# Minibinder mutations against a DUF5678 domain-containing protein

The target is a DUF5678 domain-containing protein from the Patescibacteria group.

Target sequence: MKTSHLSSEQQTLLNNWEKYRGAIVMIVGSKIFATKKAAKVPELVKQIEEKFKRRPLITFIPKEGTLILIG

Starting binder: MKKMSVEEFEEYLEEEAKKLKSKKEAKEFLRKNRERYEEVARELGVPAGSEEFEPPPFMDSSGKSSLELAVNFDKKTGKWEAQLAYMPPPKKLQ

All structures and binding effects here are computed predictions, not measurements.

## D60I

What happens when the binder's loop residue Asp60 becomes isoleucine? The mutant is far superior by the score and becomes the working design. The aspartate has no steady contact, and the isoleucine only grazes target Thr59, which explains little. The pose shifts, however: binder Glu51 gains a backbone hydrogen bond to target Ile70 and binder Phe53 settles against it, while binder Tyr86 loses its backbone bond to target Phe60. The benefit may lie in this rearrangement.

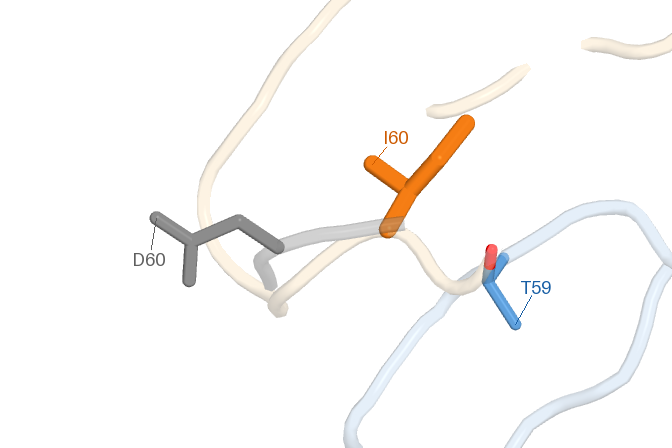
D60I near target Thr59, with the old side chain gray, the new one orange and target residues blue. The close-ups each come from a single predicted structure, whose polar contacts are dashed; the description keeps to bonds found in a majority of the models.

## A85R

Can arginine replace Ala85 in the binder's third strand? By the score the mutant is inferior, and it is dropped. Alanine rests against target Ile24 and Phe60, whereas arginine keeps only Phe60. A long, charged side chain probably fits this hydrophobic patch poorly.

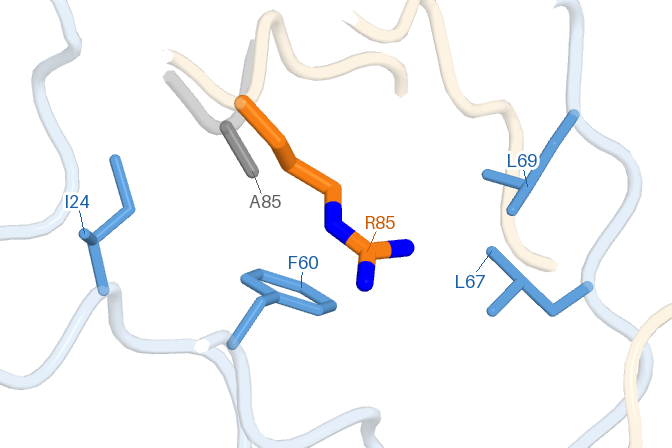
A85R with target Ile24, Phe60, Leu67 and Leu69.

## E52R/M59L/L84I

How do these mutations in two binder strands and a loop fare? They leave the mutant far inferior by the score. Binder position 52 stays marginal, and Ile84 meets target Ala38 more fully than leucine does. Leu59, though, loses the methionine's contact with target Trp17, and binder Val71 comes away from target Leu67. Lost hydrophobic packing may matter, but no one mutation can be blamed.

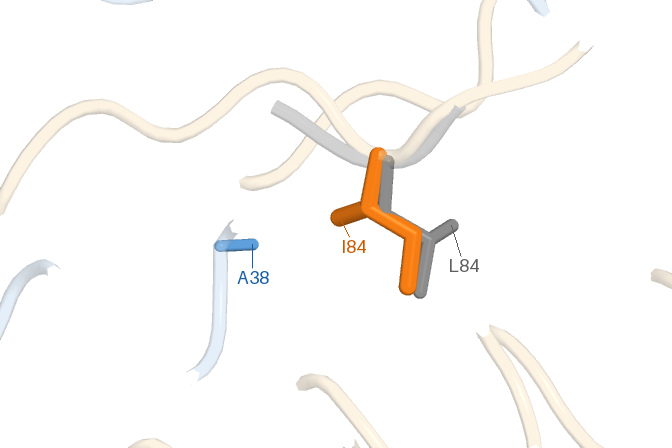
L84I beside target Ala38.

## V6I/K27R/A70D

What comes of changing both binder helices and the second strand together? The score puts this mutant below the working design. Binder Ile6 retains the valine's contact with target Ala39, while Arg27 only brushes target Leu67, where lysine packs. Binder Asp70 keeps the alanine's contact with target Phe60 and adds Thr66. A carboxylate against an aromatic ring could be costly, though its effect is not isolated.

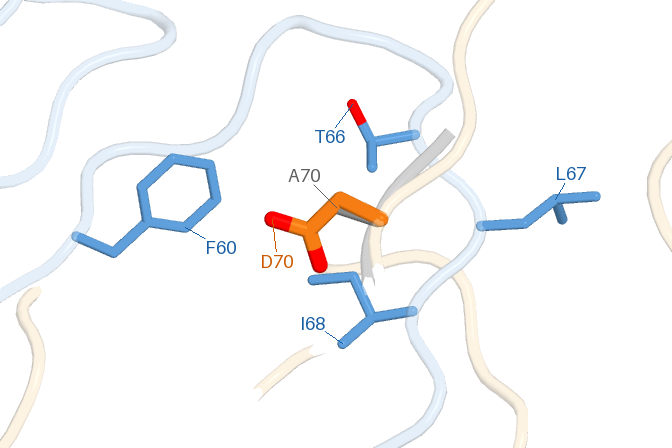
A70D with target Phe60, Thr66, Leu67 and Ile68.

## V71P

Does the binder's second strand accept proline at Val71? The mutant is far inferior by the score, with no reliable pose. Valine both packs against target Leu67 and pairs with its backbone. Proline lacks an amide hydrogen and distorts strands, so it probably disrupts that pairing.

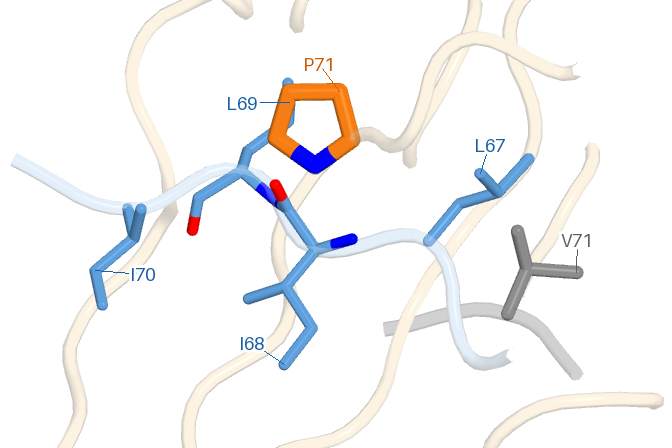
V71P, laid onto the earlier design's pose, with target Leu67, Ile68, Leu69 and Ile70.

## E10M

What if Glu10 in the binder's first helix becomes methionine? The score rates this far inferior, and the complex cannot be modelled with confidence. Glutamate lies against target Lys37 and Ala38 and hydrogen-bonds to the backbone of Ala38 and Ala39, at the start of a helix. Carboxylates suit the free amides at such sites, and a nonpolar side chain is presumably a poor substitute.

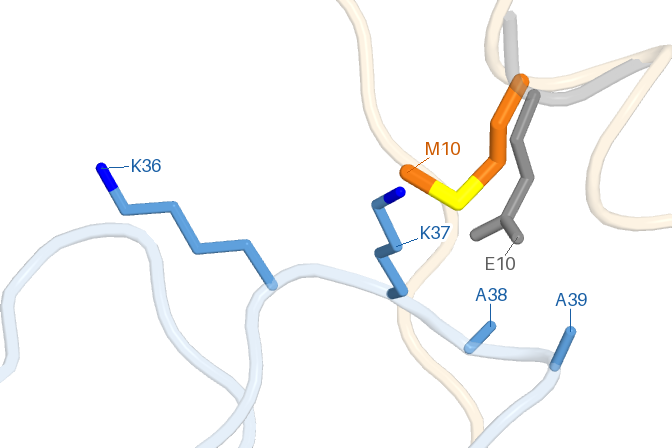
E10M with target Lys36, Lys37, Ala38 and Ala39.

## K27R

What does K27R do alone? The mutant is about level by the score, so the working design keeps lysine. In the binder's second helix, arginine again makes lighter contact with target Leu67 while preserving the charge. The earlier triple mutant's decline therefore probably involves V6I or A70D.

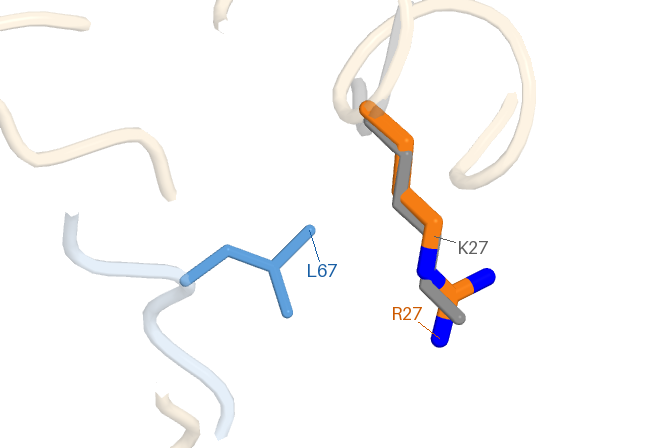
K27R beside target Leu67.

## F53Y/E54N/P88Y

How does the binder take these mutations in its first strand and loops? The combination is inferior by the score. Binder Tyr53 loses the phenylalanine's backbone bond to target Ile68 and its packing on Ile70, and Asn54 gives up faint contacts. Binder Tyr88 lies along target Leu57, Ile58 and Thr59, where proline meets Val41 and Ile58. Binder Glu51 also loses its bond to target Ile70, so weakened strand pairing is a plausible cause.

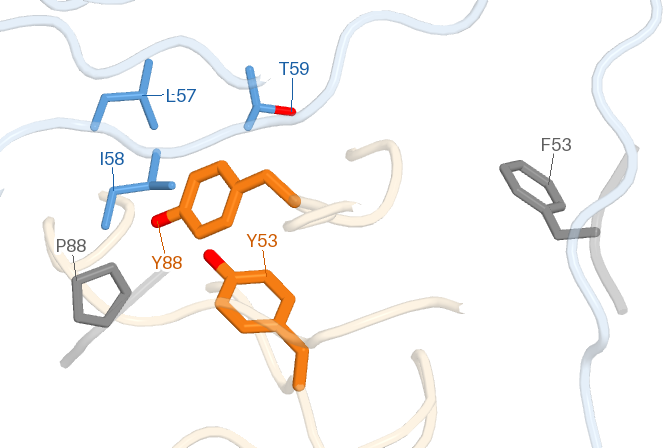
P88Y and F53Y, with the old binder laid onto the new pose and target Leu57, Ile58 and Thr59 drawn.

## E51K

What does reversing the charge at Glu51 in the binder's first strand do? The mutant is superior by the score and takes over as the working design. Both residues make the same backbone hydrogen bond to target Ile70, so the contacts do not explain the gain.

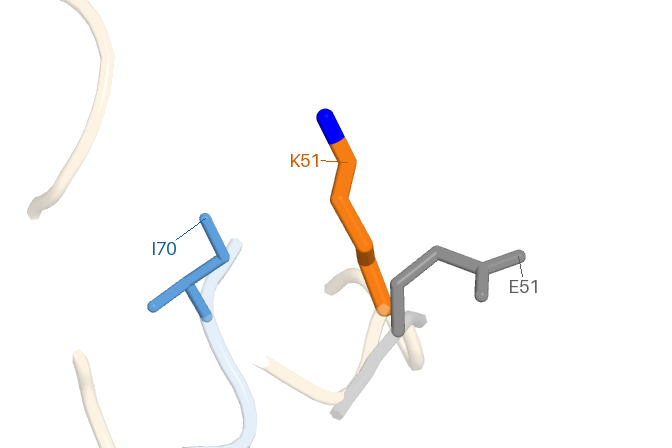
E51K beside target Ile70.

## S65I

How does isoleucine fare at the binder's loop residue Ser65? By the score, it is inferior. Serine skims target Gly71, while isoleucine packs against target Ile58. Other contacts rearrange, and binder Lys51 and Tyr37 lose hold of target Ile70 and Leu69, respectively. Those losses may outweigh the new packing.

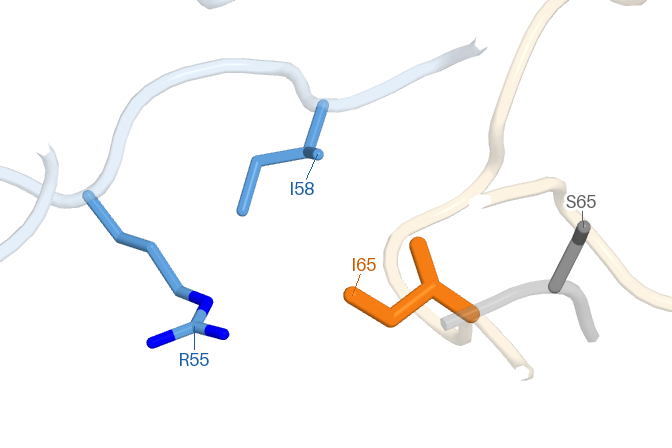
S65I, with the old binder laid onto the new pose and target Arg55 and Ile58 drawn.

## S66H

Does histidine at Ser66 in the binder's second strand make a difference? The score is essentially unchanged, and the working design stays as it is. Neither residue contacts the target steadily. The salt bridge from binder Asp74 to target Lys63 disappears at no evident cost.

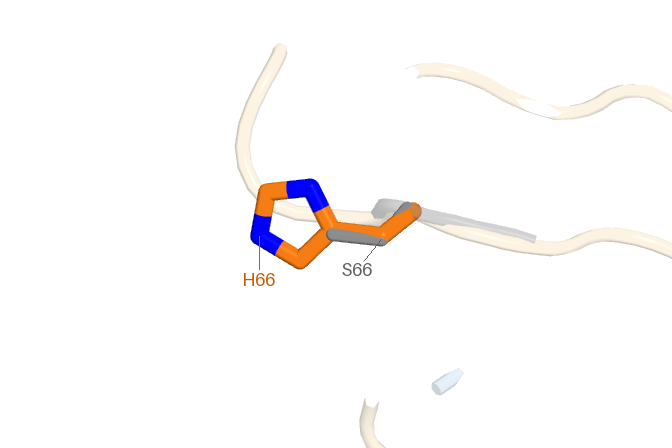
S66H, with no target residue close enough to draw.

## E54D/K64L/L67K

What follows from these mutations in the binder's loops and second strand? The mutant is far inferior by the score and has no dependable pose. Beforehand, binder Glu54 lies against target Leu67, while binder Lys64 and Leu67 graze target Gly71 and Leu69, respectively. Shortening the glutamate or charging a hydrophobic strand position could be responsible, but the effects cannot be separated.

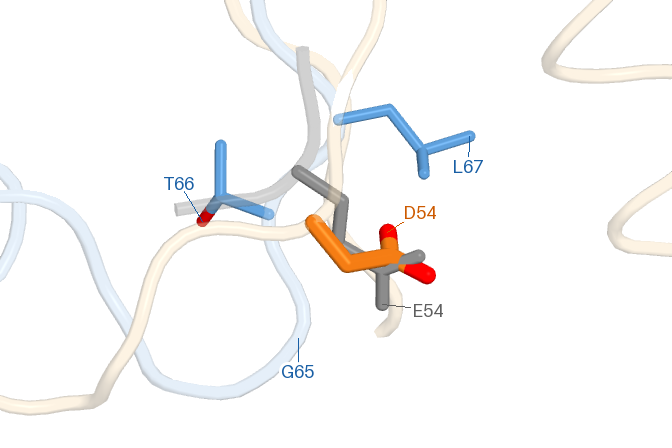
E54D with target Gly65, Thr66 and Leu67.

## S66H/E68A/Y86I

What happens when S66H comes with two more strand mutations? Far superior by the score, this mutant becomes the working design. Binder His66 now packs against target Ile70 and Gly71. Binder Ala68 keeps the glutamate's contact with target Ile70 but not Ile68, which binder Phe53 now meets. Binder Ile86 holds target Ala38 and Val41 as tyrosine does, trading Pro42 for Ile58.

Removing a charge and fitting a compact aliphatic side chain plausibly suit these nonpolar surfaces. Since S66H alone is neutral, the gain appears to need at least one of its companions.

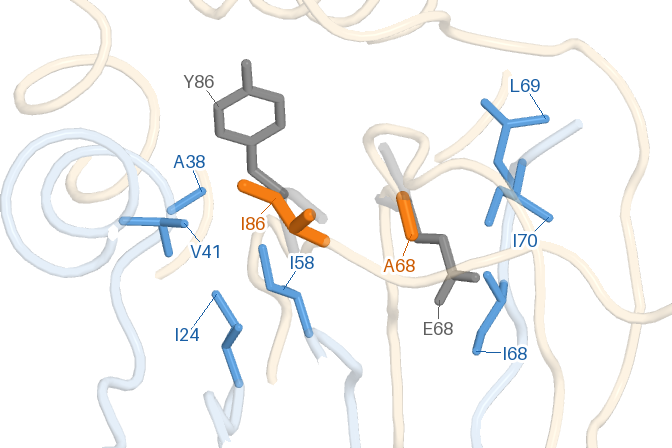
Y86I and E68A with target Ile24, Ala38, Val41, Ile58, Ile68, Leu69 and Ile70.

## E10V/L30F/H66Q

How do two helix mutations and glutamine at binder position 66 work together? The score marks the mutant as far inferior. Binder Val10 loses all the glutamate's contacts, Gln66 loses the histidine's, and Phe30 meets target Leu69 where leucine meets Leu67. The salt bridge from binder Glu14 to target Lys37 also goes. The result echoes E10M, although the other mutations may contribute.

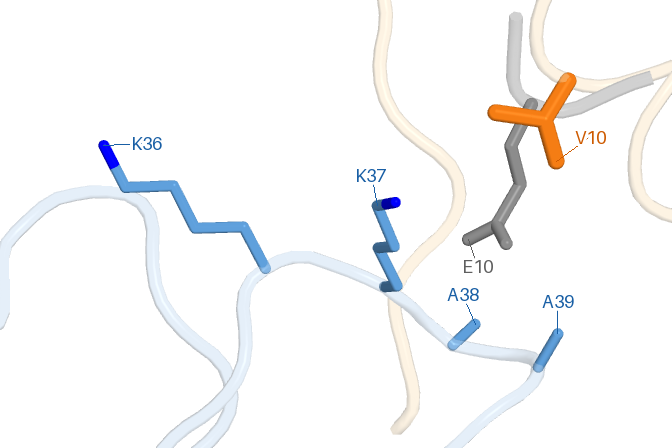
E10V with target Lys36, Lys37, Ala38 and Ala39.

## G49I

Can the binder's loop take isoleucine at Gly49? This mutant is far inferior by the score. Glycine lightly touches target Leu69, Ile70 and Gly71. Isoleucine packs on Gly71, but binder Tyr37 loses its hydrogen bond to the target's Leu69 backbone. Despite new contacts nearby, the loop may need glycine's small size or flexibility.

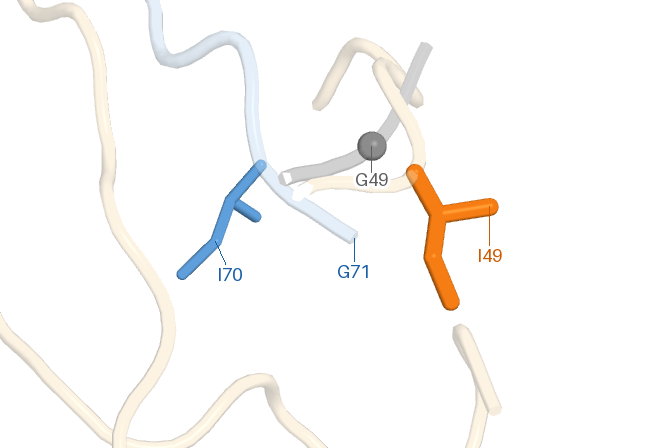
G49I with target Ile70 and Gly71.

## A85F

What about phenylalanine at binder Ala85? By the score it is far inferior, and no trustworthy pose emerges. Alanine fits against target Ile24 and Phe60. With both a charged and an aromatic replacement losing ground, limited space is the likeliest explanation.

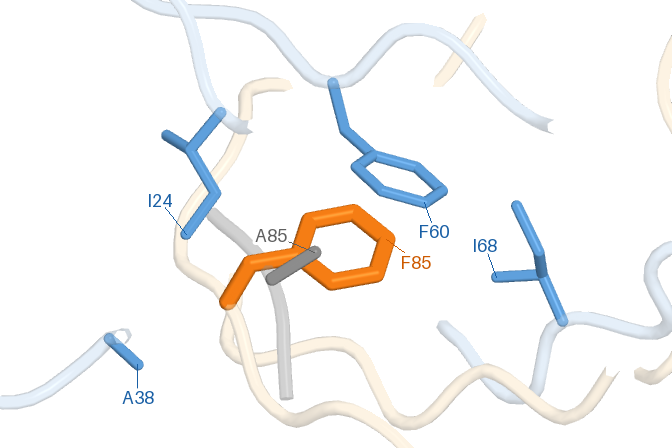
A85F with target Ile24, Ala38, Phe60 and Ile68.

## E51K/D60I/S66H/E68A/Y86I

The best design carries these five mutations. It is far superior to the start by the score, and its interface is predicted with confidence.

Final binder: MKKMSVEEFEEYLEEEAKKLKSKKEAKEFLRKNRERYEEVARELGVPAGSKEFEPPPFMISSGKSHLALAVNFDKKTGKWEAQLAIMPPPKKLQ

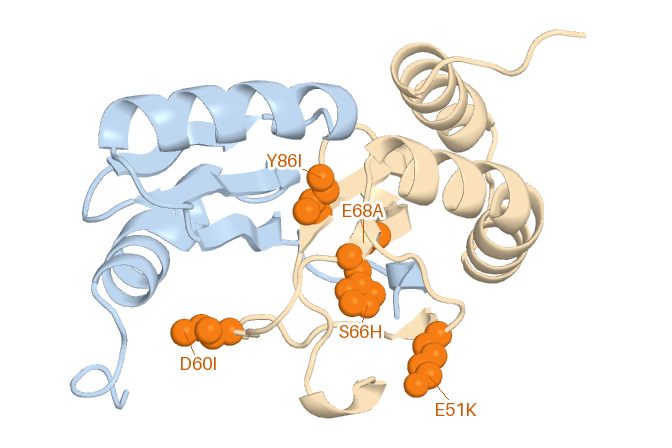
The final complex, with the target pale blue, the binder pale orange and side chains that differ from the start as orange spheres.

## What does this target want from a binder?

The predictions favor backbone pairing along target Leu67 to Ile70, supplied by binder Ser50, Lys51, Phe53, Leu69 and Val71. They also favor glutamate at binder position 10, bonding to the backbone of target Ala38 and Ala39, and lysine over glutamate at 51, for reasons that remain unclear.

Elsewhere the modelled preference is for well-fitted, uncharged side chains. Binder Ile60 ends up against target Leu6, Gln10 and Leu14, and little Ala85 sits against target Ile24 and Phe60. Binder His66 and Ala68 at target Ile70, and Ile86 at target Ala38, Val41 and Ile58, are supported as a set.

The predictions argue against proline at binder position 71, nonpolar replacements at 10, large side chains at 49 or 85, and new packing that costs existing backbone hydrogen bonds.